The target, a T9SS type A sorting domain-containing protein from an Ignavibacteria bacterium: MSVDEHSIAASPLPTLRLLPNPATGSVRVETGGAEIATVNVVDILGKVLDVPRSGATLDTSMLPAGMYVVMARVNNAVMSAMLMICNP

The starting binder, a nanobody: QVQLVESGGGSVQAGGSLRLSCAASGNISRYLLMGWFRQGPGKEREGVASILTFNGNTYYTDSVKGRFTISQDNAKNTIYLQMNSLKPEDTAMYFCAGIRYDTDSDPDFGARRYWGRGTQVTVSS

This is the structural model for those sequences.
């Protein structure tokens, strides 16, 4: 059964703002100046990836084209977004 | 306390079917992604199938596409892996996994991948 709109018990994460998305070599996590404590990137099968980060910028140049999930703690809020990698 | 408990493994002849279950403590909508990994003899653990619990979208590794189906039952806080047309190459320990950010009381403040103990699937030719 599809419950993809989420049932009553959902605990959704707020959406990270990723620019650009789709990305071709880097992506910036836009927070309006809020501090980013952690960032994690997983591929769509759940494999955690080691993606280099400098401040708010993720170096995605080594990621194959496809869909990824980015999760971050910004201040005390946990946020997530789907990331599309285009190119190579 | 996070727990993932697999069941449904066993032995079956090639061409047969098995259904794995993974019961999660708490509401599975707290996981961003849940799925199944497997590890065969002498091999690395590999991703098999996943589901984004917030929208129900599913994803599969190429070698199982068309044969395996992942699904979720939010009322039972359980995900399933229906495995059809099993091959000897599917023989492995199958692990349920989930990715979640815990609440702001989590001392690590990061995403955590949680594993079950695994359930053995053996496919004889």
């Amino acid at each position: 059964m599809s419950v993809d709109e989420h049932s009553i018990a959902a605990s959704p994460l707020p959406t990270l703002r990723l620019l650009p998305n789709p990305a071709t070599g880097s992506v910036r996590v836009e927070t309006g100046g809020a501090e980013i404590a952690t960032v994690n990137v997983v591929d769509i099968l759940g494999k955690v990836l080691d993606v280099p980060r400098s401040g708010a910028t993720l170096d995605t140049s080594m990621l194959p084209a496809g869909m990824y999930v980015v999760m971050a703690r910004v201040n005390n809020a946990v946020m997530s977004a789907m990331l599309m990698i285009c190119n190579p | 306390q996070v727990q993932l408990v697999e069941s449904g493994g066993g032995s079956v002849q090639a061409g047969g079917s098995l259904r794995l279950s993974c019961a999660a403590s708490g509401n599975i909508s707290r996981y961003l992604l849940m799925g199944w990994f497997r590890q065969g003899p002498g091999k690395e653990r590999e991703g098999v199938a996943s589901i984004l619990t917030f929208n129900g979208n599913t994803y599969y590794t190429d070698s199982v596409k068309g044969r395996f189906t992942i699904s979720q039952d939010n009322a039972k806080n359980t995900i399933y892996l229906q495995m059809n047309s099993l091959k000897p190459e599917d023989t492995a320990m199958y692990f349920c996994a989930g990715i979640r950010y815990d609440t702001d009381s989590d001392p690590d403040f990061g995403a955590r991948r949680y594993w079950g103990r695994g359930t053995q699937v053996t496919v004889s030719s």

The site was a largely hydrophobic strand surface, including target V42, V69, M71, V78 and M82, bordered by polar N40 and R73 and a loop from D43 to V48. The binder's CDR1 and CDR3 lay against the strands, while its L33, S50, Y59 and R113 met that loop. Numbering runs sequentially along each chain, not by an antibody scheme. All structures and binding effects here were computed rather than measured, and may be mistaken.

The first mutant combined R to S at position 30, L to M at 33, I to V at 99 and F to P at 109, and predicted affinity was about the same. Binder M33 kept the leucine's contacts with target I44 and G46, while V99 stayed on target V42 but traded M71 for G46. Binder P109 gave up the phenylalanine's contact with target R73, and position 30 stayed off the interface. The pose shifted, and the starting design remained the running best.

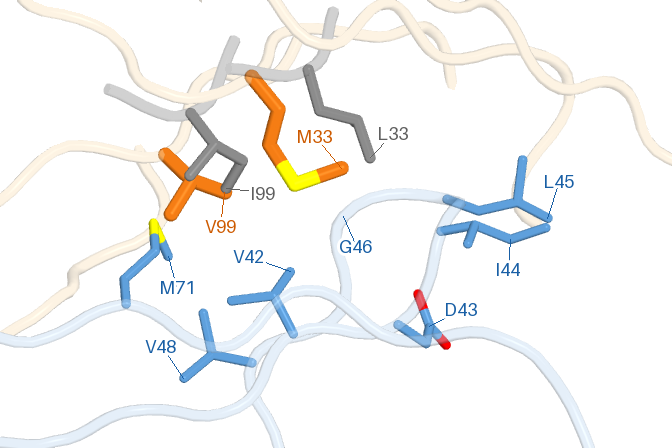
L to M at 33 and I to V at 99 near target V42, I44, G46 and M71, with old side chains gray, new ones orange and target residues blue. Dashes in these pictures mark polar contacts in a single prediction; the discussion ignores those that don't recur across predictions.

Changing N to A at position 55, in CDR2, had essentially no predicted effect. The asparagine had made no lasting contact and the alanine only grazed target A9, so there was probably little to lose or gain. The edit was dropped.

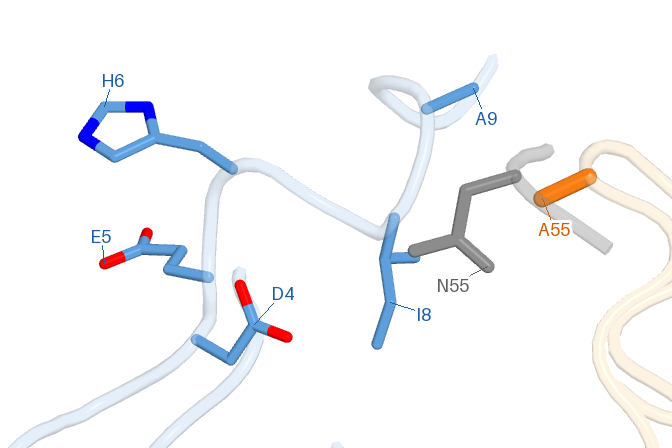
N to A at 55, with target H6, I8 and A9.

Together, L to K at position 32, L to F at 33, S to A at 50 and F to A at 109 were predicted to diminish binding sharply. The mutant could not be placed reliably on the target. Binder L32 had rested on target V69, M71 and S80, a mostly greasy patch ill suited to a charge, and alanine could not repeat the hydroxyl bond from binder S50 to the target's I44 backbone. Either could have mattered, as could the other two edits.

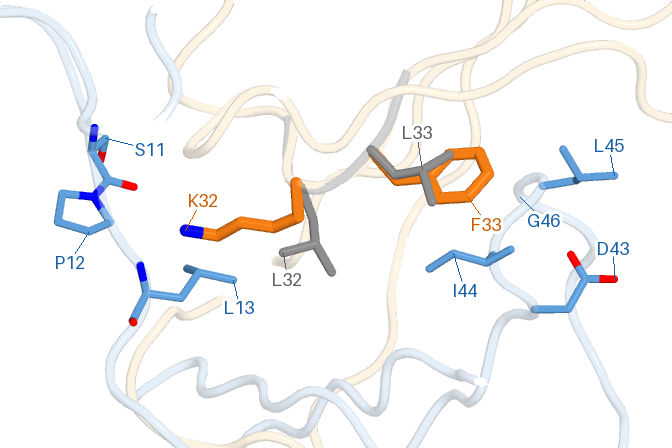
L to K at 32 and L to F at 33, laid onto the earlier pose, near target P12, L13, I44 and G46.

With N to M at position 27, R to S at 30, P to S at 107 and F to P at 109, predicted affinity was higher. Binder positions 27, 30 and 107 had no persistent contact before or after, and P109 only brushed target T38 and R73, where the phenylalanine had leaned on R73. These contacts did not explain the gain, though altered loop conformations might. All four edits were carried into the new running best.

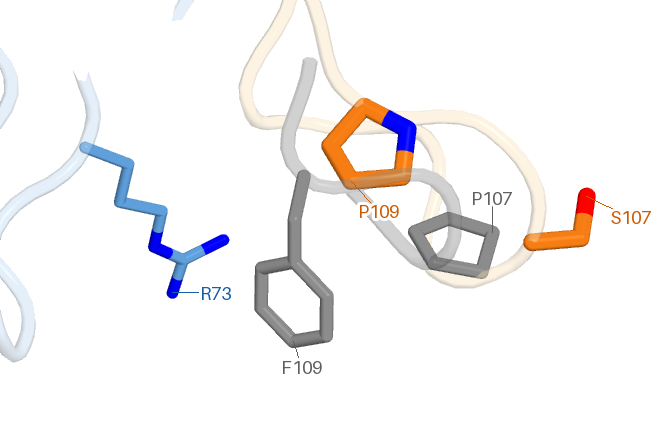
F to P at 109 and P to S at 107, with target R73.

Pairing F to L at position 54 with Y to A at 101 had a strongly negative predicted effect. In the running best, binder F54 touched target P12, while binder Y101 hydrogen-bonded to target T38 and lay against R73 and V78. Removing both rings plausibly cost too much contact surface, and no dependable pose emerged.

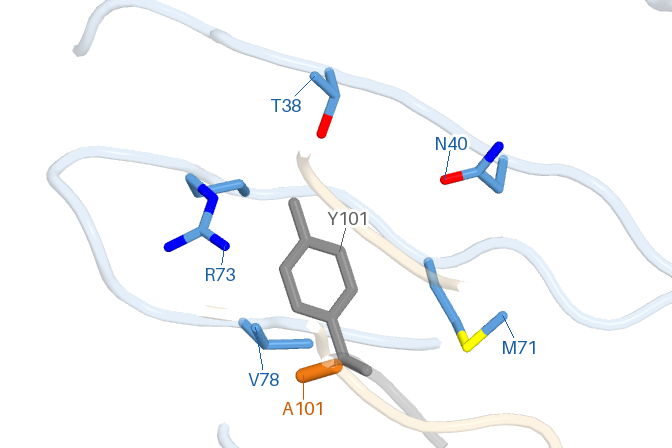
Y to A at 101, with target T38, M71, R73 and V78.

A single edit, G to Y at position 110, was predicted to diminish binding greatly. The CDR3 glycine had sat just within reach of target N40, and the tyrosine mutant had no convincing placement. The ring may have lacked room, or the loop may have needed backbone angles that only glycine adopts easily.

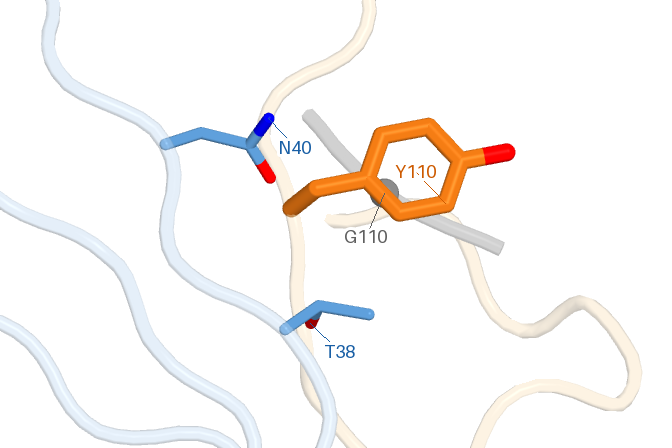
G to Y at 110, laid onto the earlier pose, beside target T38 and N40.

On its own, I to V at position 99 left predicted affinity roughly unchanged. Both side chains touched target V42 and G46, suggesting that the extra carbon of isoleucine was dispensable. Binder L32, L33 and L52 gained contacts while framework F37 lost target G46, and the running best stood.

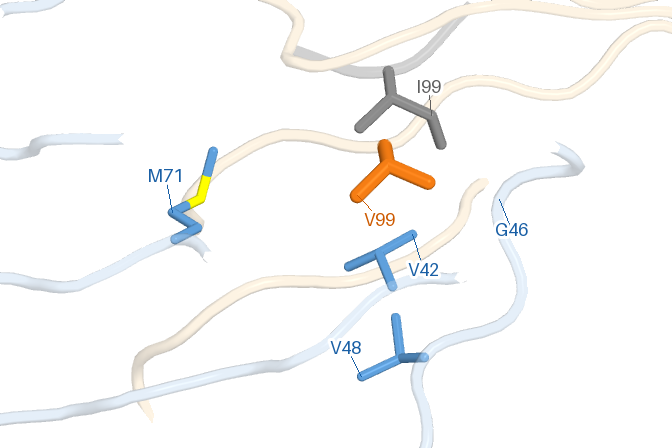
I to V at 99, with target V42, G46, V48 and M71.

Combining L to I at position 52 with I to V at 99 was predicted to boost binding. Each kept its partners, target M82 for position 52 and target V42 and G46 for 99. The pose shifted, bringing binder L32 onto target V42 and binder L33 onto I44 and G46, although binder R113 lost its hydrogen bond to the G46 backbone and F37 and S50 each lost some packing. Since the valine alone had been neutral, the isoleucine probably mattered, by itself or in partnership. This became the running best.

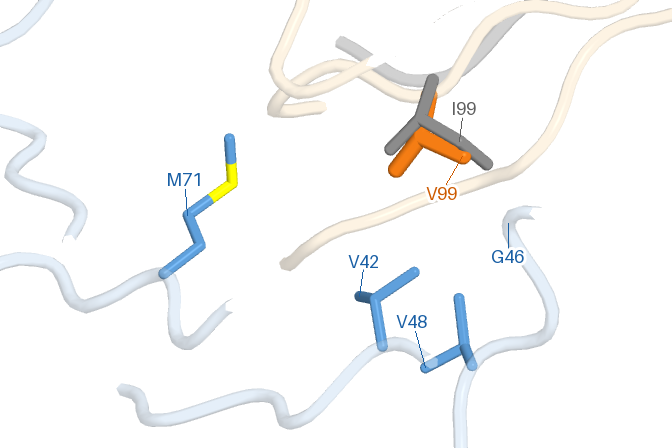
I to V at 99 in the double mutant, with target V42, G46, V48 and M71.

Predicted affinity was far lower after L to M at position 33, S to W at 50, Y to T at 101 and A to I at 111. No trustworthy complex was obtained. Binder S50 and A111 had been small residues held close by hydrogen bonds, to the target's I44 backbone and to N40 respectively, so added bulk may have crowded them. Threonine also offered much less surface than binder Y101 had laid on target M71, R73 and V78.

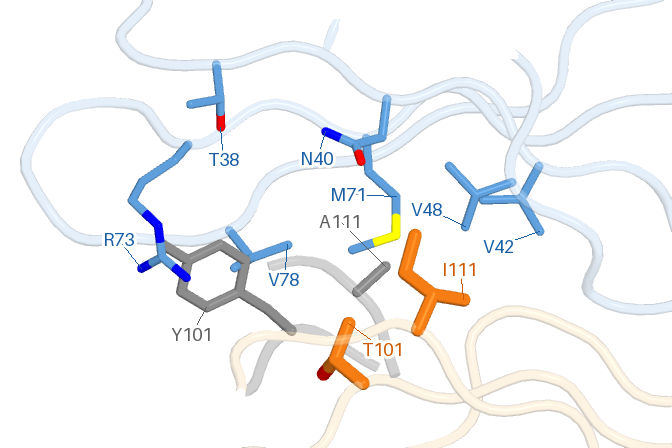
A to I at 111 and Y to T at 101, with target N40, M71, R73 and V78.

Y to D at position 101 made little difference to predicted binding. The aspartate still touched target M71 and V78, and replaced the tyrosine's packing and hydrogen bond at target R73 with a salt bridge. Charge pairing may have made up for the lost ring. The running best kept its tyrosine.

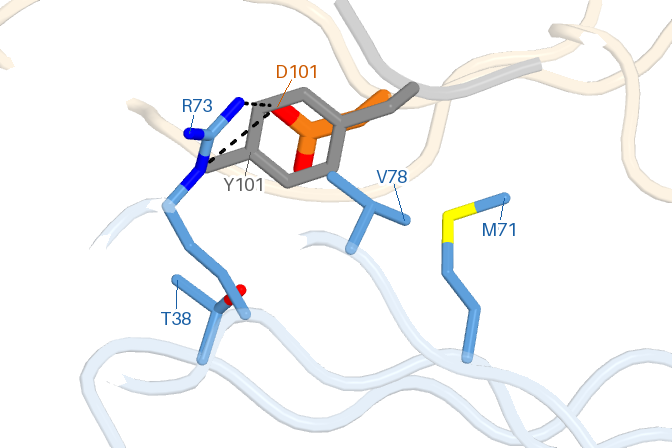
Y to D at 101, with target T38, M71, R73 and V78.

For T to I at position 53, the predicted effect was positive. Neither side chain had a lasting contact with the target, so the contacts offered no explanation. The residue lay between binder I52 and F54 and may have influenced how CDR2 presented them. The edit joined the running best.

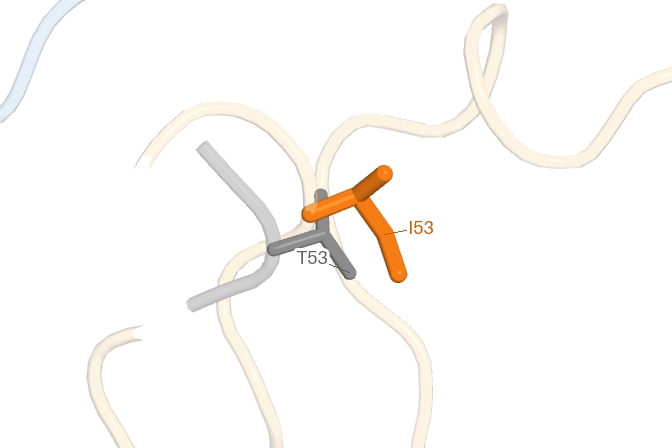
T to I at 53, with no target residue near enough to be drawn.

The set of L to Y at position 33, S to D at 50, R to K at 100 and P to Y at 109 was predicted to diminish binding severely. The binder adopted a different pose. Its positions 33 and 50 left the target loop around I44, with Y33 landing on target M71 and V78 and D50 forming a salt bridge to R73. Binder Y109 moved to target M82, and position 100 lost its faint contact with M71. The new contacts apparently could not replace the original arrangement.

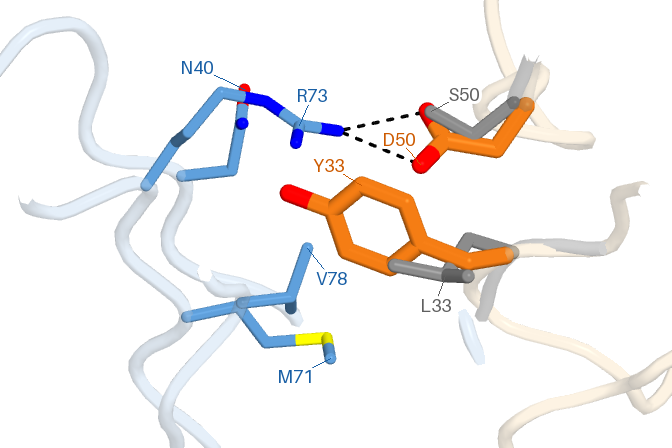
L to Y at 33 and S to D at 50, with the old binder laid onto the new pose, near target M71, R73 and V78.

Y to F at position 31, L to F at 32, L to F at 33 and Y to V at 101 gave much lower predicted affinity. The binding mode became uncertain. Binder Y31 had only skimmed target L13, but L32 had fitted against target V42, V69 and M71, and L33 against I44 and G46. Phenylalanine kept their hydrophobicity, so shape may have been the problem, though the smaller side chain at 101 could equally have been responsible.

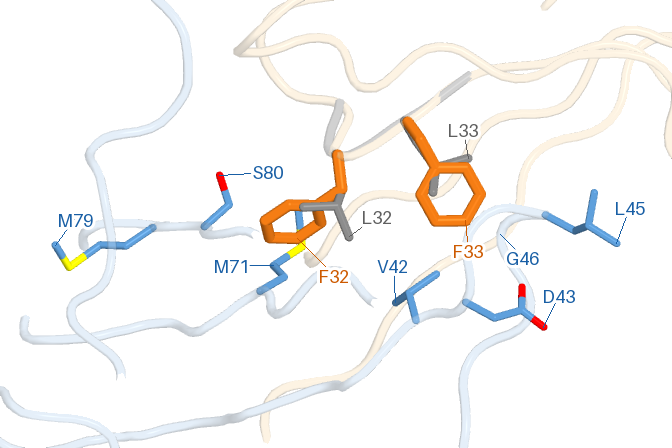
L to F at 32 and at 33, laid onto the earlier pose, near target V42, G46, M71 and S80.

The predicted effect of L to T at position 33, S to W at 50, F to R at 54 and Y to V at 101 was heavily negative. This mutant also lacked a credible pose. By now binder F54 covered target V69, S80, A81 and M82, a largely nonpolar surface that would probably suit arginine poorly. The other edits altered contacts with the target's I44 loop and M71 patch, so the cause could not be singled out.

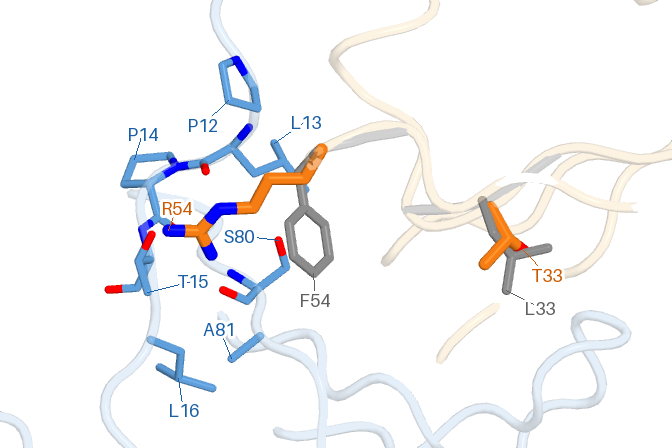
F to R at 54 and L to T at 33, laid onto the earlier pose, with target P12, L13, S80 and A81.

R to Q at position 112 was predicted to diminish binding. Both CDR3 side chains made only glancing contact with target V48, and binder Y101 even gained a hydrogen bond to target R73. The contacts did not account for the loss, and the arginine was retained.

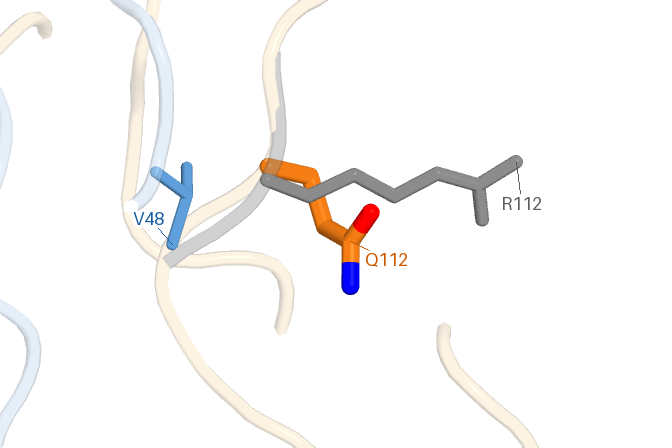
R to Q at 112, beside target V48.

With Y to L at position 101 and A to K at 111, predicted affinity fell a long way. The pose shifted, and binder L101 lay on target P12 and L13 instead of M71, R73 and V78. Binder K111 lacked the backbone hydrogen bond that alanine had made to target N40, while binder I52 lost target M82 and F54 lost V69 and A81. Disturbing CDR3 seemed to loosen CDR2 as well.

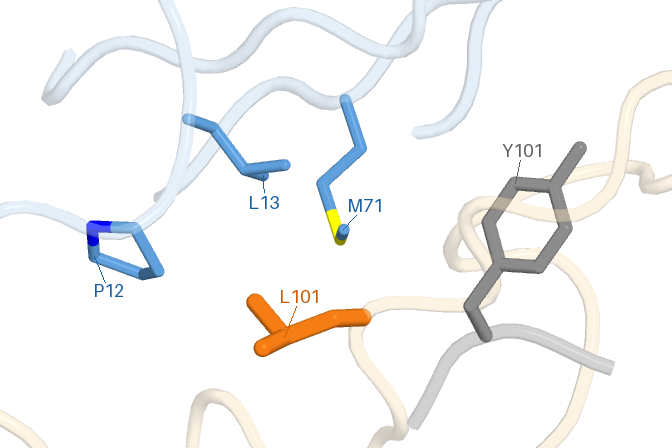
Y to L at 101, with the old binder laid onto the new pose, near target P12, L13 and M71.

L to N at position 32 with Y to Q at 101 had a large negative predicted effect. Binder N32 kept target M71 and hydrogen-bonded to S80, but lost V42 and V69. Binder Q101 retained only target V78 and, unlike the earlier aspartate, had no charge to pair with R73. One new hydrogen bond probably could not repay so much lost packing.

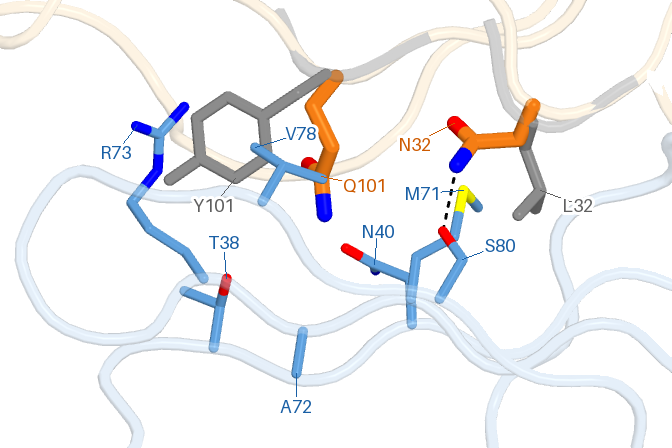
Y to Q at 101 and L to N at 32, with target M71, R73, V78 and S80.

The best design overall was the mutant that added T to I at position 53, and it also carried binder M27, S30, I52, V99, S107 and P109. Its predicted affinity was far higher than that of the start, and its interface was modelled with confidence.

Its sequence: QVQLVESGGGSVQAGGSLRLSCAASGMISSYLLMGWFRQGPGKEREGVASIIIFNGNTYYTDSVKGRFTISQDNAKNTIYLQMNSLKPEDTAMYFCAGVRYDTDSDSDPGARRYWGRGTQVTVSS

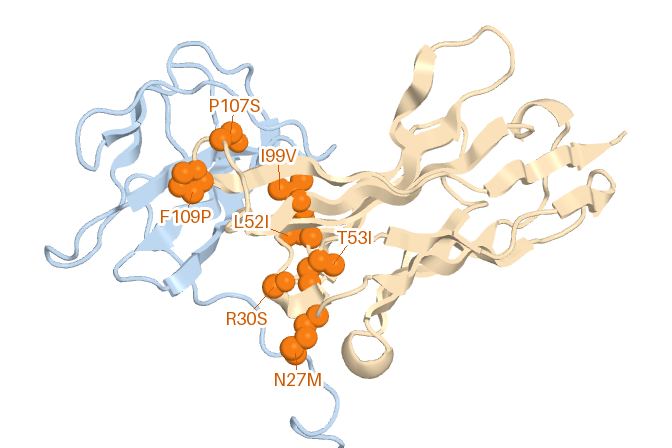
The final complex, with the target pale blue, the binder pale orange and side chains that differ from the start as orange spheres.

The predictions favored a binder that covered the target's strands with hydrophobic side chains: leucine at 32 on target V42, V69 and M71, valine or isoleucine at 99 on V42, isoleucine at 52 on M82, and phenylalanine at 54 on V69 and S80 to M82. Binder position 101 did well with tyrosine across target M71, R73 and V78, or with aspartate pairing with R73. The target loop from I44 to K47 was held by binder L33, F37 and Y59, with hydrogen bonds to its backbone from S50 and R113. Near target N40, the small binder residues G110 and A111 were preferred. Isoleucine at binder position 53 was also favored, despite making no steady contact.

The predictions argued against tyrosine at binder position 110 and glutamine at 112. They also disfavored polar or aromatic residues at 32 and 33, replacing S50 or F54, bulk at 111, and smaller uncharged residues at 101, although each of these was seen only alongside other edits.